The starting design is a 93-residue minibinder with no well-defined position on its target, a DUF4351 domain-containing protein from a Polyangiaceae bacterium. All structures and binding outcomes here are computed, not measured.

Target: MNTQEIMDRFQREAELRGERRGELRGELRGELRGRRNTILHLLRRKFGELPPNIAARIQAANADMLEKLEDKLLFASSLDEVFAP

Starting design: SDEVKKAAALIIKMAKKAADEDDPVTAKVTVDGFDITLIVNLDDDDKLVVAVEPKDKNAKVDVVVKDGVTTVIIKDKNGKEVEITVKQKDLNS

Each round mutates the template, the best binder so far, and is judged against it.

Round 1 introduces D44W at a loop aspartate with no assignable contacts. The variant shows poorer predicted binding. It also lacks a reliable pose, so contacts cannot explain the decline, and it is dropped.

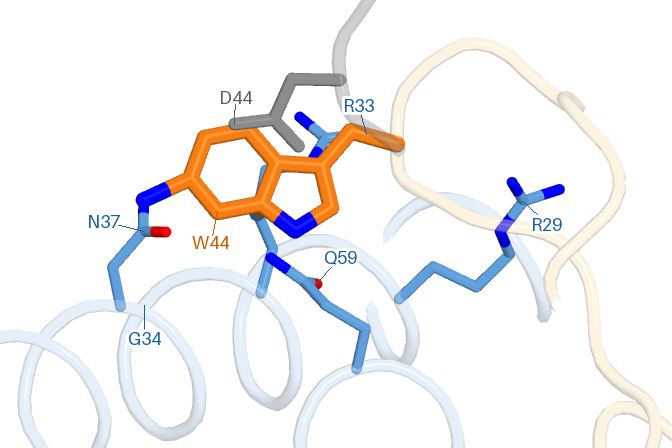
D44W near target Arg33 and Asn37, with the old side chain in gray, the new one in orange and target residues in blue. These views use one predicted model apiece and draw its polar contacts as dashes; the discussion ignores those that don't recur across predictions.

Round 2 introduces V25P/I39F, in a loop and strand 2 of the still unplaced binder. With these mutations, the binder is predicted to bind far more tightly, and the variant becomes the template. Phe39 rests against target Arg57, while Pro25 makes no persistent contact. An aromatic ring suits arginine's flat guanidinium group, and proline may stiffen the loop, but their contributions cannot be separated.

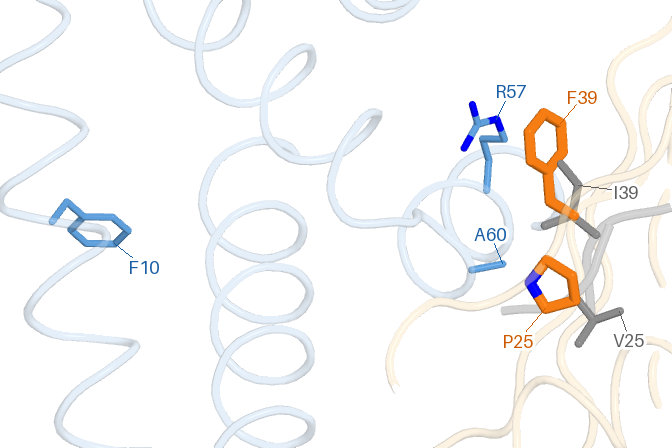
V25P/I39F with target Phe10, Arg57 and Ala60.

Round 3 tests N41T/V61R. Asn41, in strand 2, hydrogen-bonds to the backbone of target Gln59 and touches target Ala60; Val61, in strand 4, lies against target Asn53. The predicted result is much weaker binding, and the template stands. Thr41 touches both target residues but loses the hydrogen bond, perhaps for lack of reach. Arg61 only grazes target Asn53, which binder Val63 also releases.

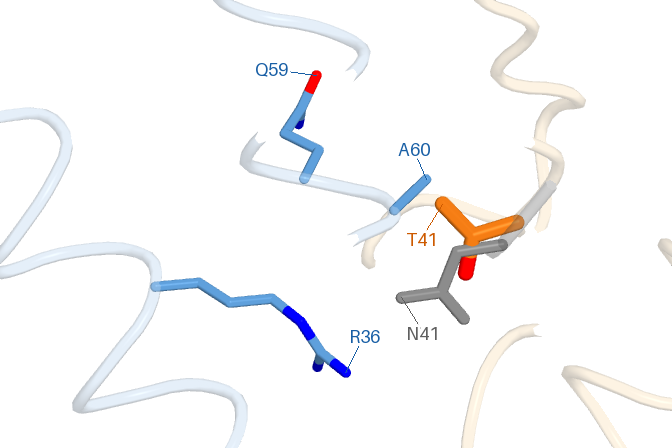
N41T with target Arg36, Gln59 and Ala60.

Round 4 makes the loop mutations D23G/G68D. Asp23 touches target Asn62 and hydrogen-bonds to the backbone of target Ala63; Gly68 has no lasting contact. The variant shows essentially unchanged predicted binding and is not kept. Neither new residue engages the target, and binder Pro24 and Val49 lose target Arg36 and Gln59, respectively. These contacts appear dispensable here.

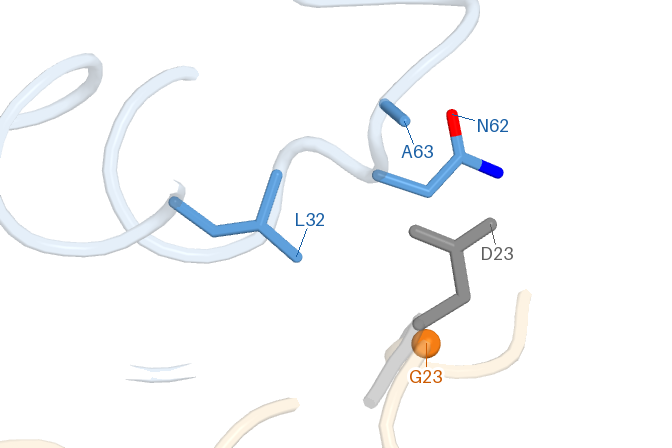
D23G with target Leu32, Asn62 and Ala63.

Round 5 combines D20E/N41M/D44E. Asp20, in helix 1, brushes target Arg29, Asn41 bonds to the target Gln59 backbone, and Asp44 forms a salt bridge with target Arg33. With these in place, the binder is expected to bind far more loosely, so they are discarded. No dependable pose remains. Both glutamates preserve charge, making methionine's lack of an amide the likeliest cause, though it is not isolated.

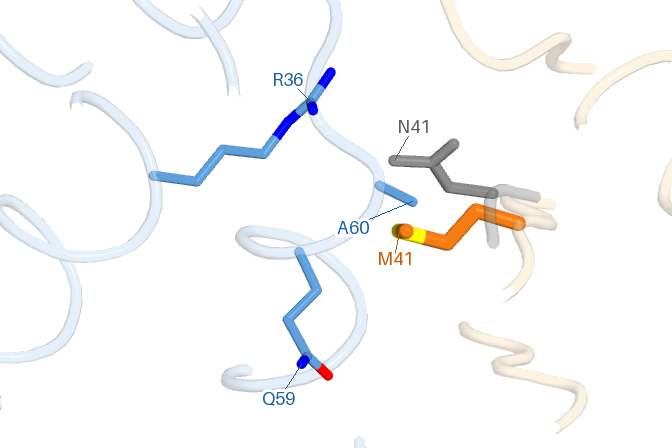
N41M with target Arg36, Gln59 and Ala60.

Round 6 tests D22E/F39V/V52T. Loop residue Asp22 pairs with target Arg29, Phe39 rests on target Arg57, and the backbone of Val52, in strand 3, hydrogen-bonds to target Asn53. The upshot is about the same predicted binding, and the template stays. Glu22 trades the salt bridge for packing against target Arg25 and Leu28, Val39 meets target Ala60, and Thr52 keeps the backbone bond. Binder Asp23 loses its bond to target Ala63, and binder Pro24 leaves target Arg36. New packing may offset the losses, and a ring at position 39 seems not to be essential.

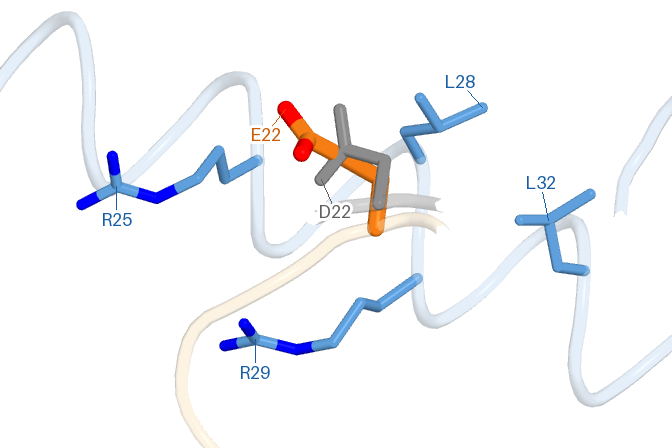
D22E with target Arg25, Leu28, Arg29 and Leu32.

Round 7 introduces A18S in helix 1, where the Ala18 backbone hydrogen-bonds to target Arg29. The variant shows no real change in computed binding and is set aside. Ser18 keeps the bond, and binder Asp22 gains contact with target Leu28. A main-chain interaction is plausibly indifferent to so small a substitution.

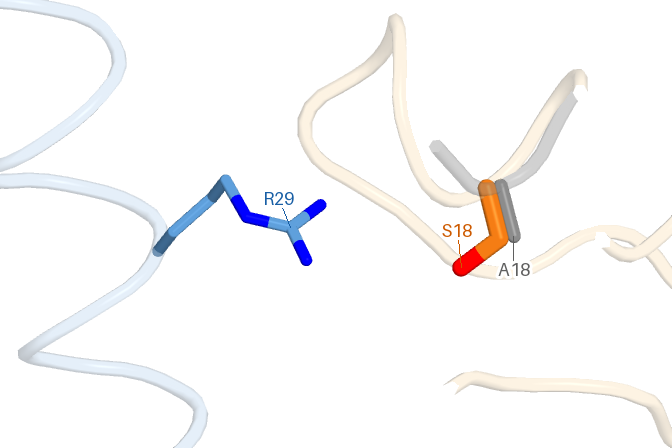
A18S with target Arg29.

Round 8 combines E21R/V40I/A51E. The backbone of loop residue Glu21 bonds to target Arg29, Val40 in strand 2 skims target Ala60, and Ala51 in strand 3 sits against target Ala56 and Arg57. So mutated, the binder is predicted to bind much more loosely, and the template is retained. The pose becomes uncertain. Arg21 may be repelled by the target's arginines, or Glu51 may overfill alanine's space.

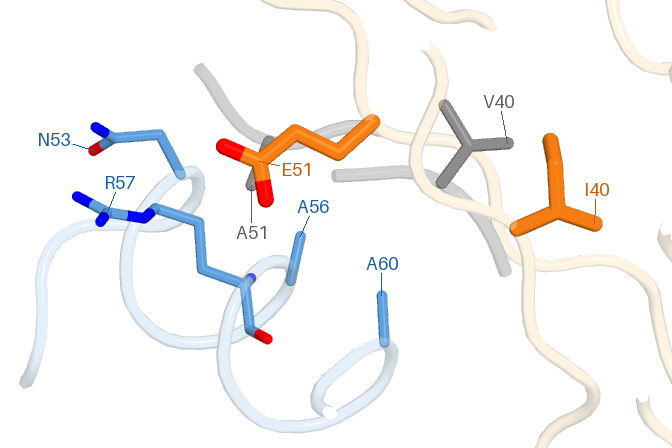
V40I/A51E with target Asn53, Ala56, Arg57 and Ala60.

Round 9 tests A51H alone, replacing the methyl group that meets target Ala56 and Arg57. The predicted outcome is weaker binding, and it is rejected. His51 touches only target Arg57. Binder Asp22 gains target Leu28, but binder Glu21 loses its bond to target Arg29, and binder Pro24 leaves target Arg36 and Ala61. These distant changes suggest that the larger side chain shifts the whole binder.

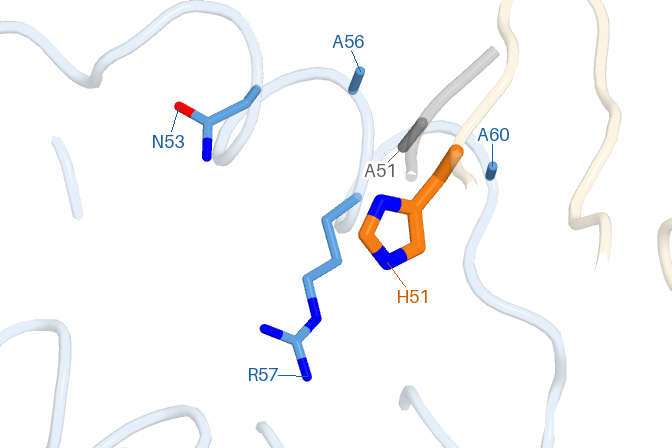
A51H with target Asn53, Ala56, Arg57 and Ala60.

Round 10 introduces V63L in strand 4, where Val63 touches target Asn53. The variant shows better predicted binding and becomes the template. Leu63 keeps that contact and also reaches target Pro52. The longer aliphatic side chain probably helps by covering the nonpolar proline ring.

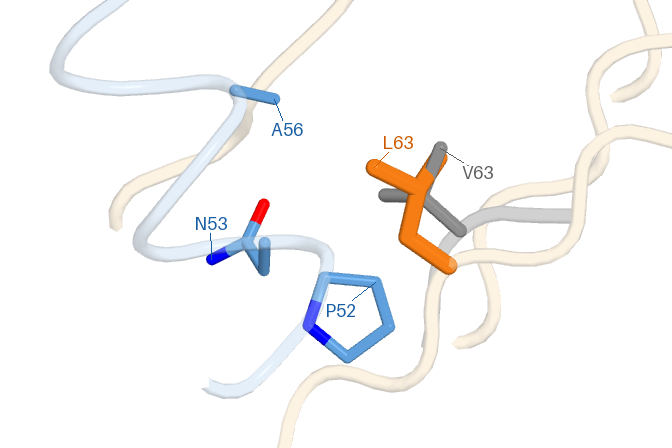
V63L with target Pro52, Asn53 and Ala56.

Round 11 tests N41M/E53R/V61D. Asn41 bonds to the target Gln59 backbone, Glu53 in strand 3 forms a salt bridge with target Arg57, and Val61 contacts target Asn53. With these mutations, modelled binding is far looser, and none is kept. The binder has no settled placement. Removing the amide, facing an arginine with like charge and charging a packing position could each contribute.

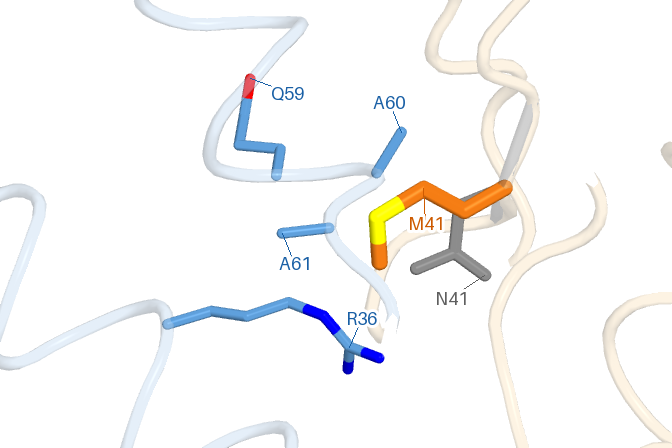
N41M, with the variant laid onto the earlier design's pose, near target Arg36, Gln59, Ala60 and Ala61.

Round 12 introduces F39I/A51S, where Phe39 meets target Arg57 and Ala51 meets target Ala56 and Arg57. The result is weaker predicted binding, so the template stands. Ile39 touches target Arg57 and Ala60. Ser51 retains alanine's contacts and adds hydrogen bonds to target Asn53 and the target Arg57 backbone. The contacts do not explain the decline, although burying a hydroxyl may cost more than its bonds return.

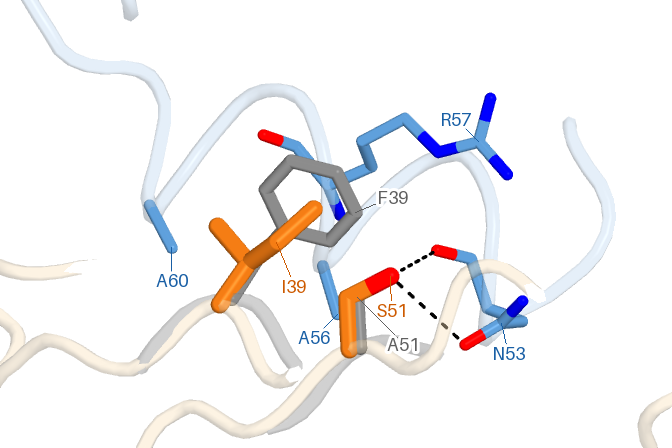
F39I/A51S with target Asn53, Ala56, Arg57 and Ala60.

Round 13 tests D23E, lengthening the acid that touches target Asn62 and bonds to the target Ala63 backbone. The variant shows about the same predicted binding and is not adopted. Glu23 reproduces both interactions, suggesting that the loop accommodates either length.

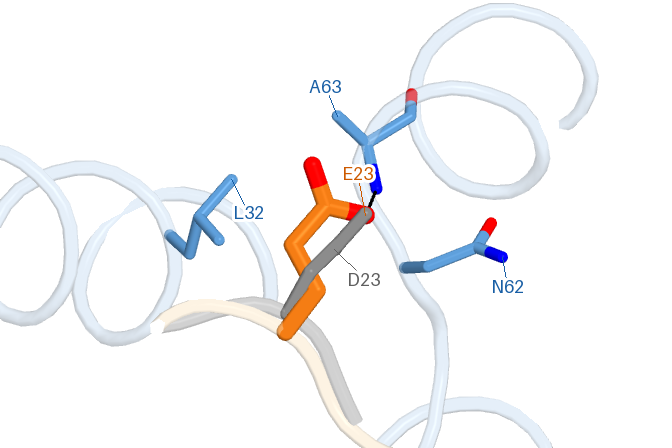
D23E with target Leu32, Asn62 and Ala63.

Round 14 combines A19I/N41H/E53V. Ala19, in helix 1, grazes target Arg29, Asn41 bonds to the target Gln59 backbone, and Glu53 pairs with target Arg57. Once these are made, the binder is expected to bind far more loosely, and they are dropped. Ile19 remains peripheral, while His41 and Val53 touch target Ala60 and Arg57, respectively, without the former polar interactions. Binder Pro24 gains target Ala60, but binder Ala18 loses its bond to target Arg29. Packing apparently cannot replace the lost bonds.

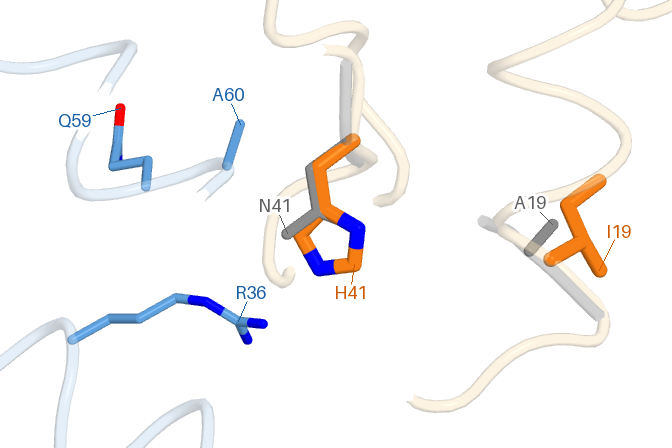
A19I/N41H with target Arg36, Gln59 and Ala60.

Round 15 tests A18F/N41L/V61I, at residues that respectively engage target Arg29, Gln59 with Ala60, and Asn53. The predicted outcome is much weaker binding, leaving the template unchanged. No reliable pose emerges. Leucine resembles asparagine in shape but cannot hydrogen-bond through its side chain; added bulk at the other positions may also matter.

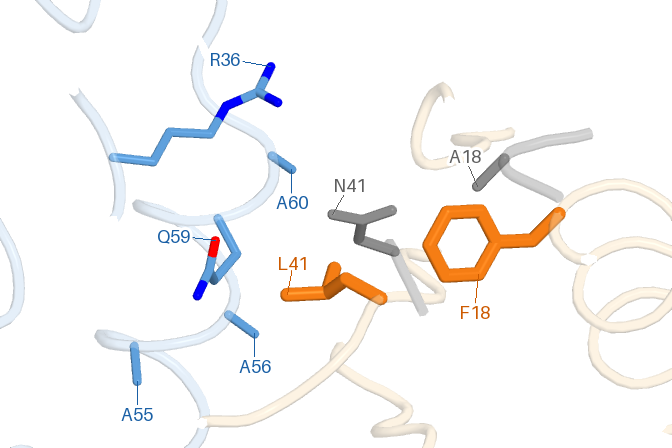
A18F/N41L with target Arg36, Ala56, Gln59 and Ala60.

Round 16 introduces P24R/V52F. Loop residue Pro24 lies against target Arg36 and Asn62, and the Val52 backbone bonds to target Asn53. The variant shows poorer predicted binding and is discarded. Phe52 keeps its bond, but Arg24 brings positive charge close to target Arg29 and Arg36, and binder Ala18 and Glu21 both lose their bonds to that Arg29. Repulsion is the likely cause.

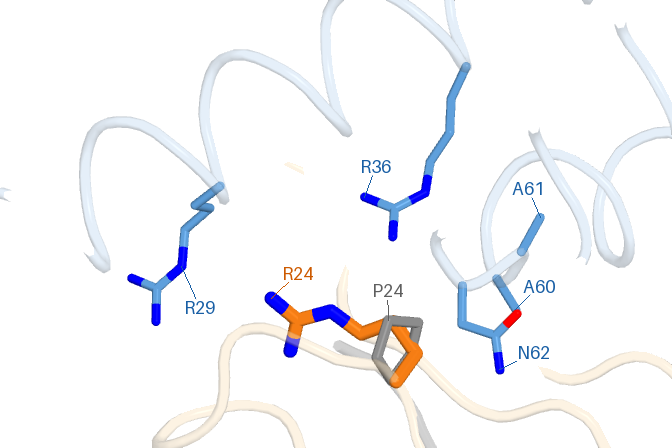
P24R with target Arg29, Arg36, Ala60, Ala61 and Asn62.

Round 17 tests N58D at a loop position with no persistent target contact. With this mutation, the binder is predicted to bind much as before, and the template stays. Asp58 likewise stays clear of the target, which probably accounts for the neutral result.

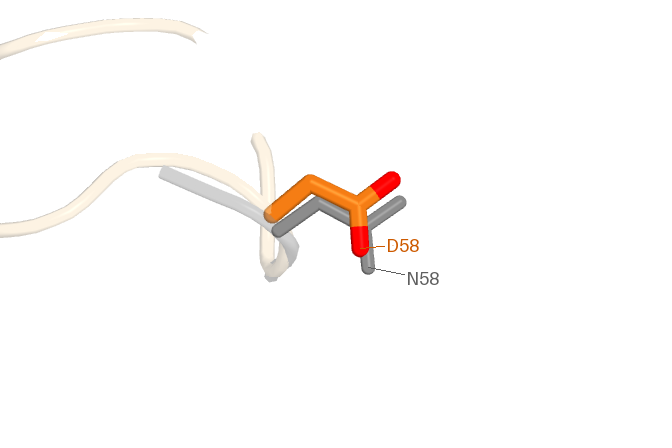
N58D, with no target residue close enough to be drawn.

Round 18 combines D23E/T26S/N58D. Asp23 engages target Asn62 and Ala63, Thr26 in strand 1 brushes target Asn62, and Asn58 is out of contact. The upshot is better predicted binding, and the variant becomes the template. Glu23 keeps its predecessor's interactions and adds target Leu32, binder Pro24 gains target Ala60, and neither Ser26 nor Asp58 holds a contact. D23E and N58D are each neutral alone, so the smaller Ser26 may let the loop settle closer, or the mutations may act jointly.

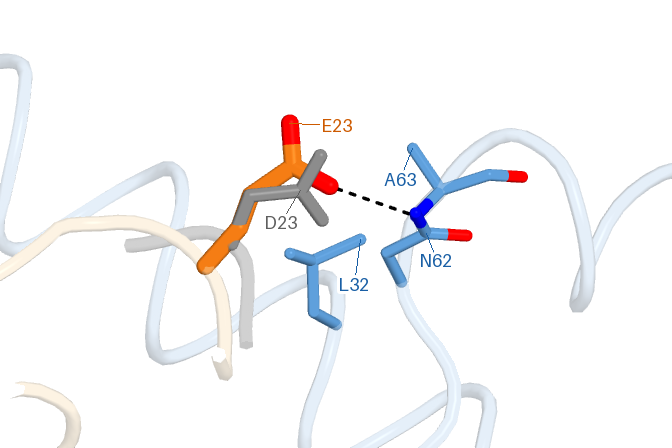
D23E with target Leu32, Asn62 and Ala63.

The best design overall carries D23E/V25P/T26S/I39F/N58D/V63L. It has a confidently modelled interface and far better predicted binding than the start.

Final design: SDEVKKAAALIIKMAKKAADEDEPPSAKVTVDGFDITLFVNLDDDDKLVVAVEPKDKDAKVDLVVKDGVTTVIIKDKNGKEVEITVKQKDLNS

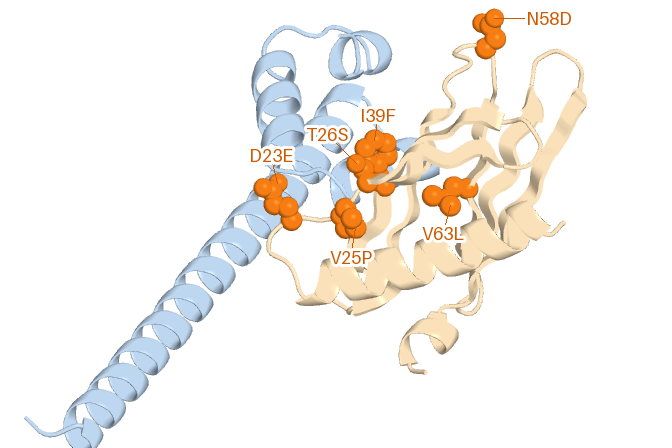
The whole final complex, with the target in pale blue, the binder in pale orange and side chains that differ from the start as orange spheres.

On this arginine-rich, largely helical site, the predictions favor acidic residues and compact packing. Binder Asp22 and Asp44 pair with target Arg25 and Arg33, the backbones of binder Ala18 and Glu21 hold target Arg29, and binder Glu23 and Pro24 cover the region around target Leu32, Arg36 and Asn62. Binder Pro25, though out of contact, arrives with Phe39 when the pose first forms.

On the binder's strands, the predictions favor asparagine at 41, bonded to the target Gln59 backbone. Every variant replacing it fares far worse, although each carries other mutations. They also favor alanine at 51 against target Ala56 and Arg57, a hydrophobic residue such as Phe39 beside that arginine, and Val61 and Leu63 over the target's Pro52–Asn53 patch. Binder position 52 contributes through its backbone.

The changes to avoid are added bulk or polarity at binder position 51, loss of the Asn41 amide, and positive charge facing the target's arginines. Variants that remove the acid at binder position 53 also fare badly, though always alongside an Asn41 mutation.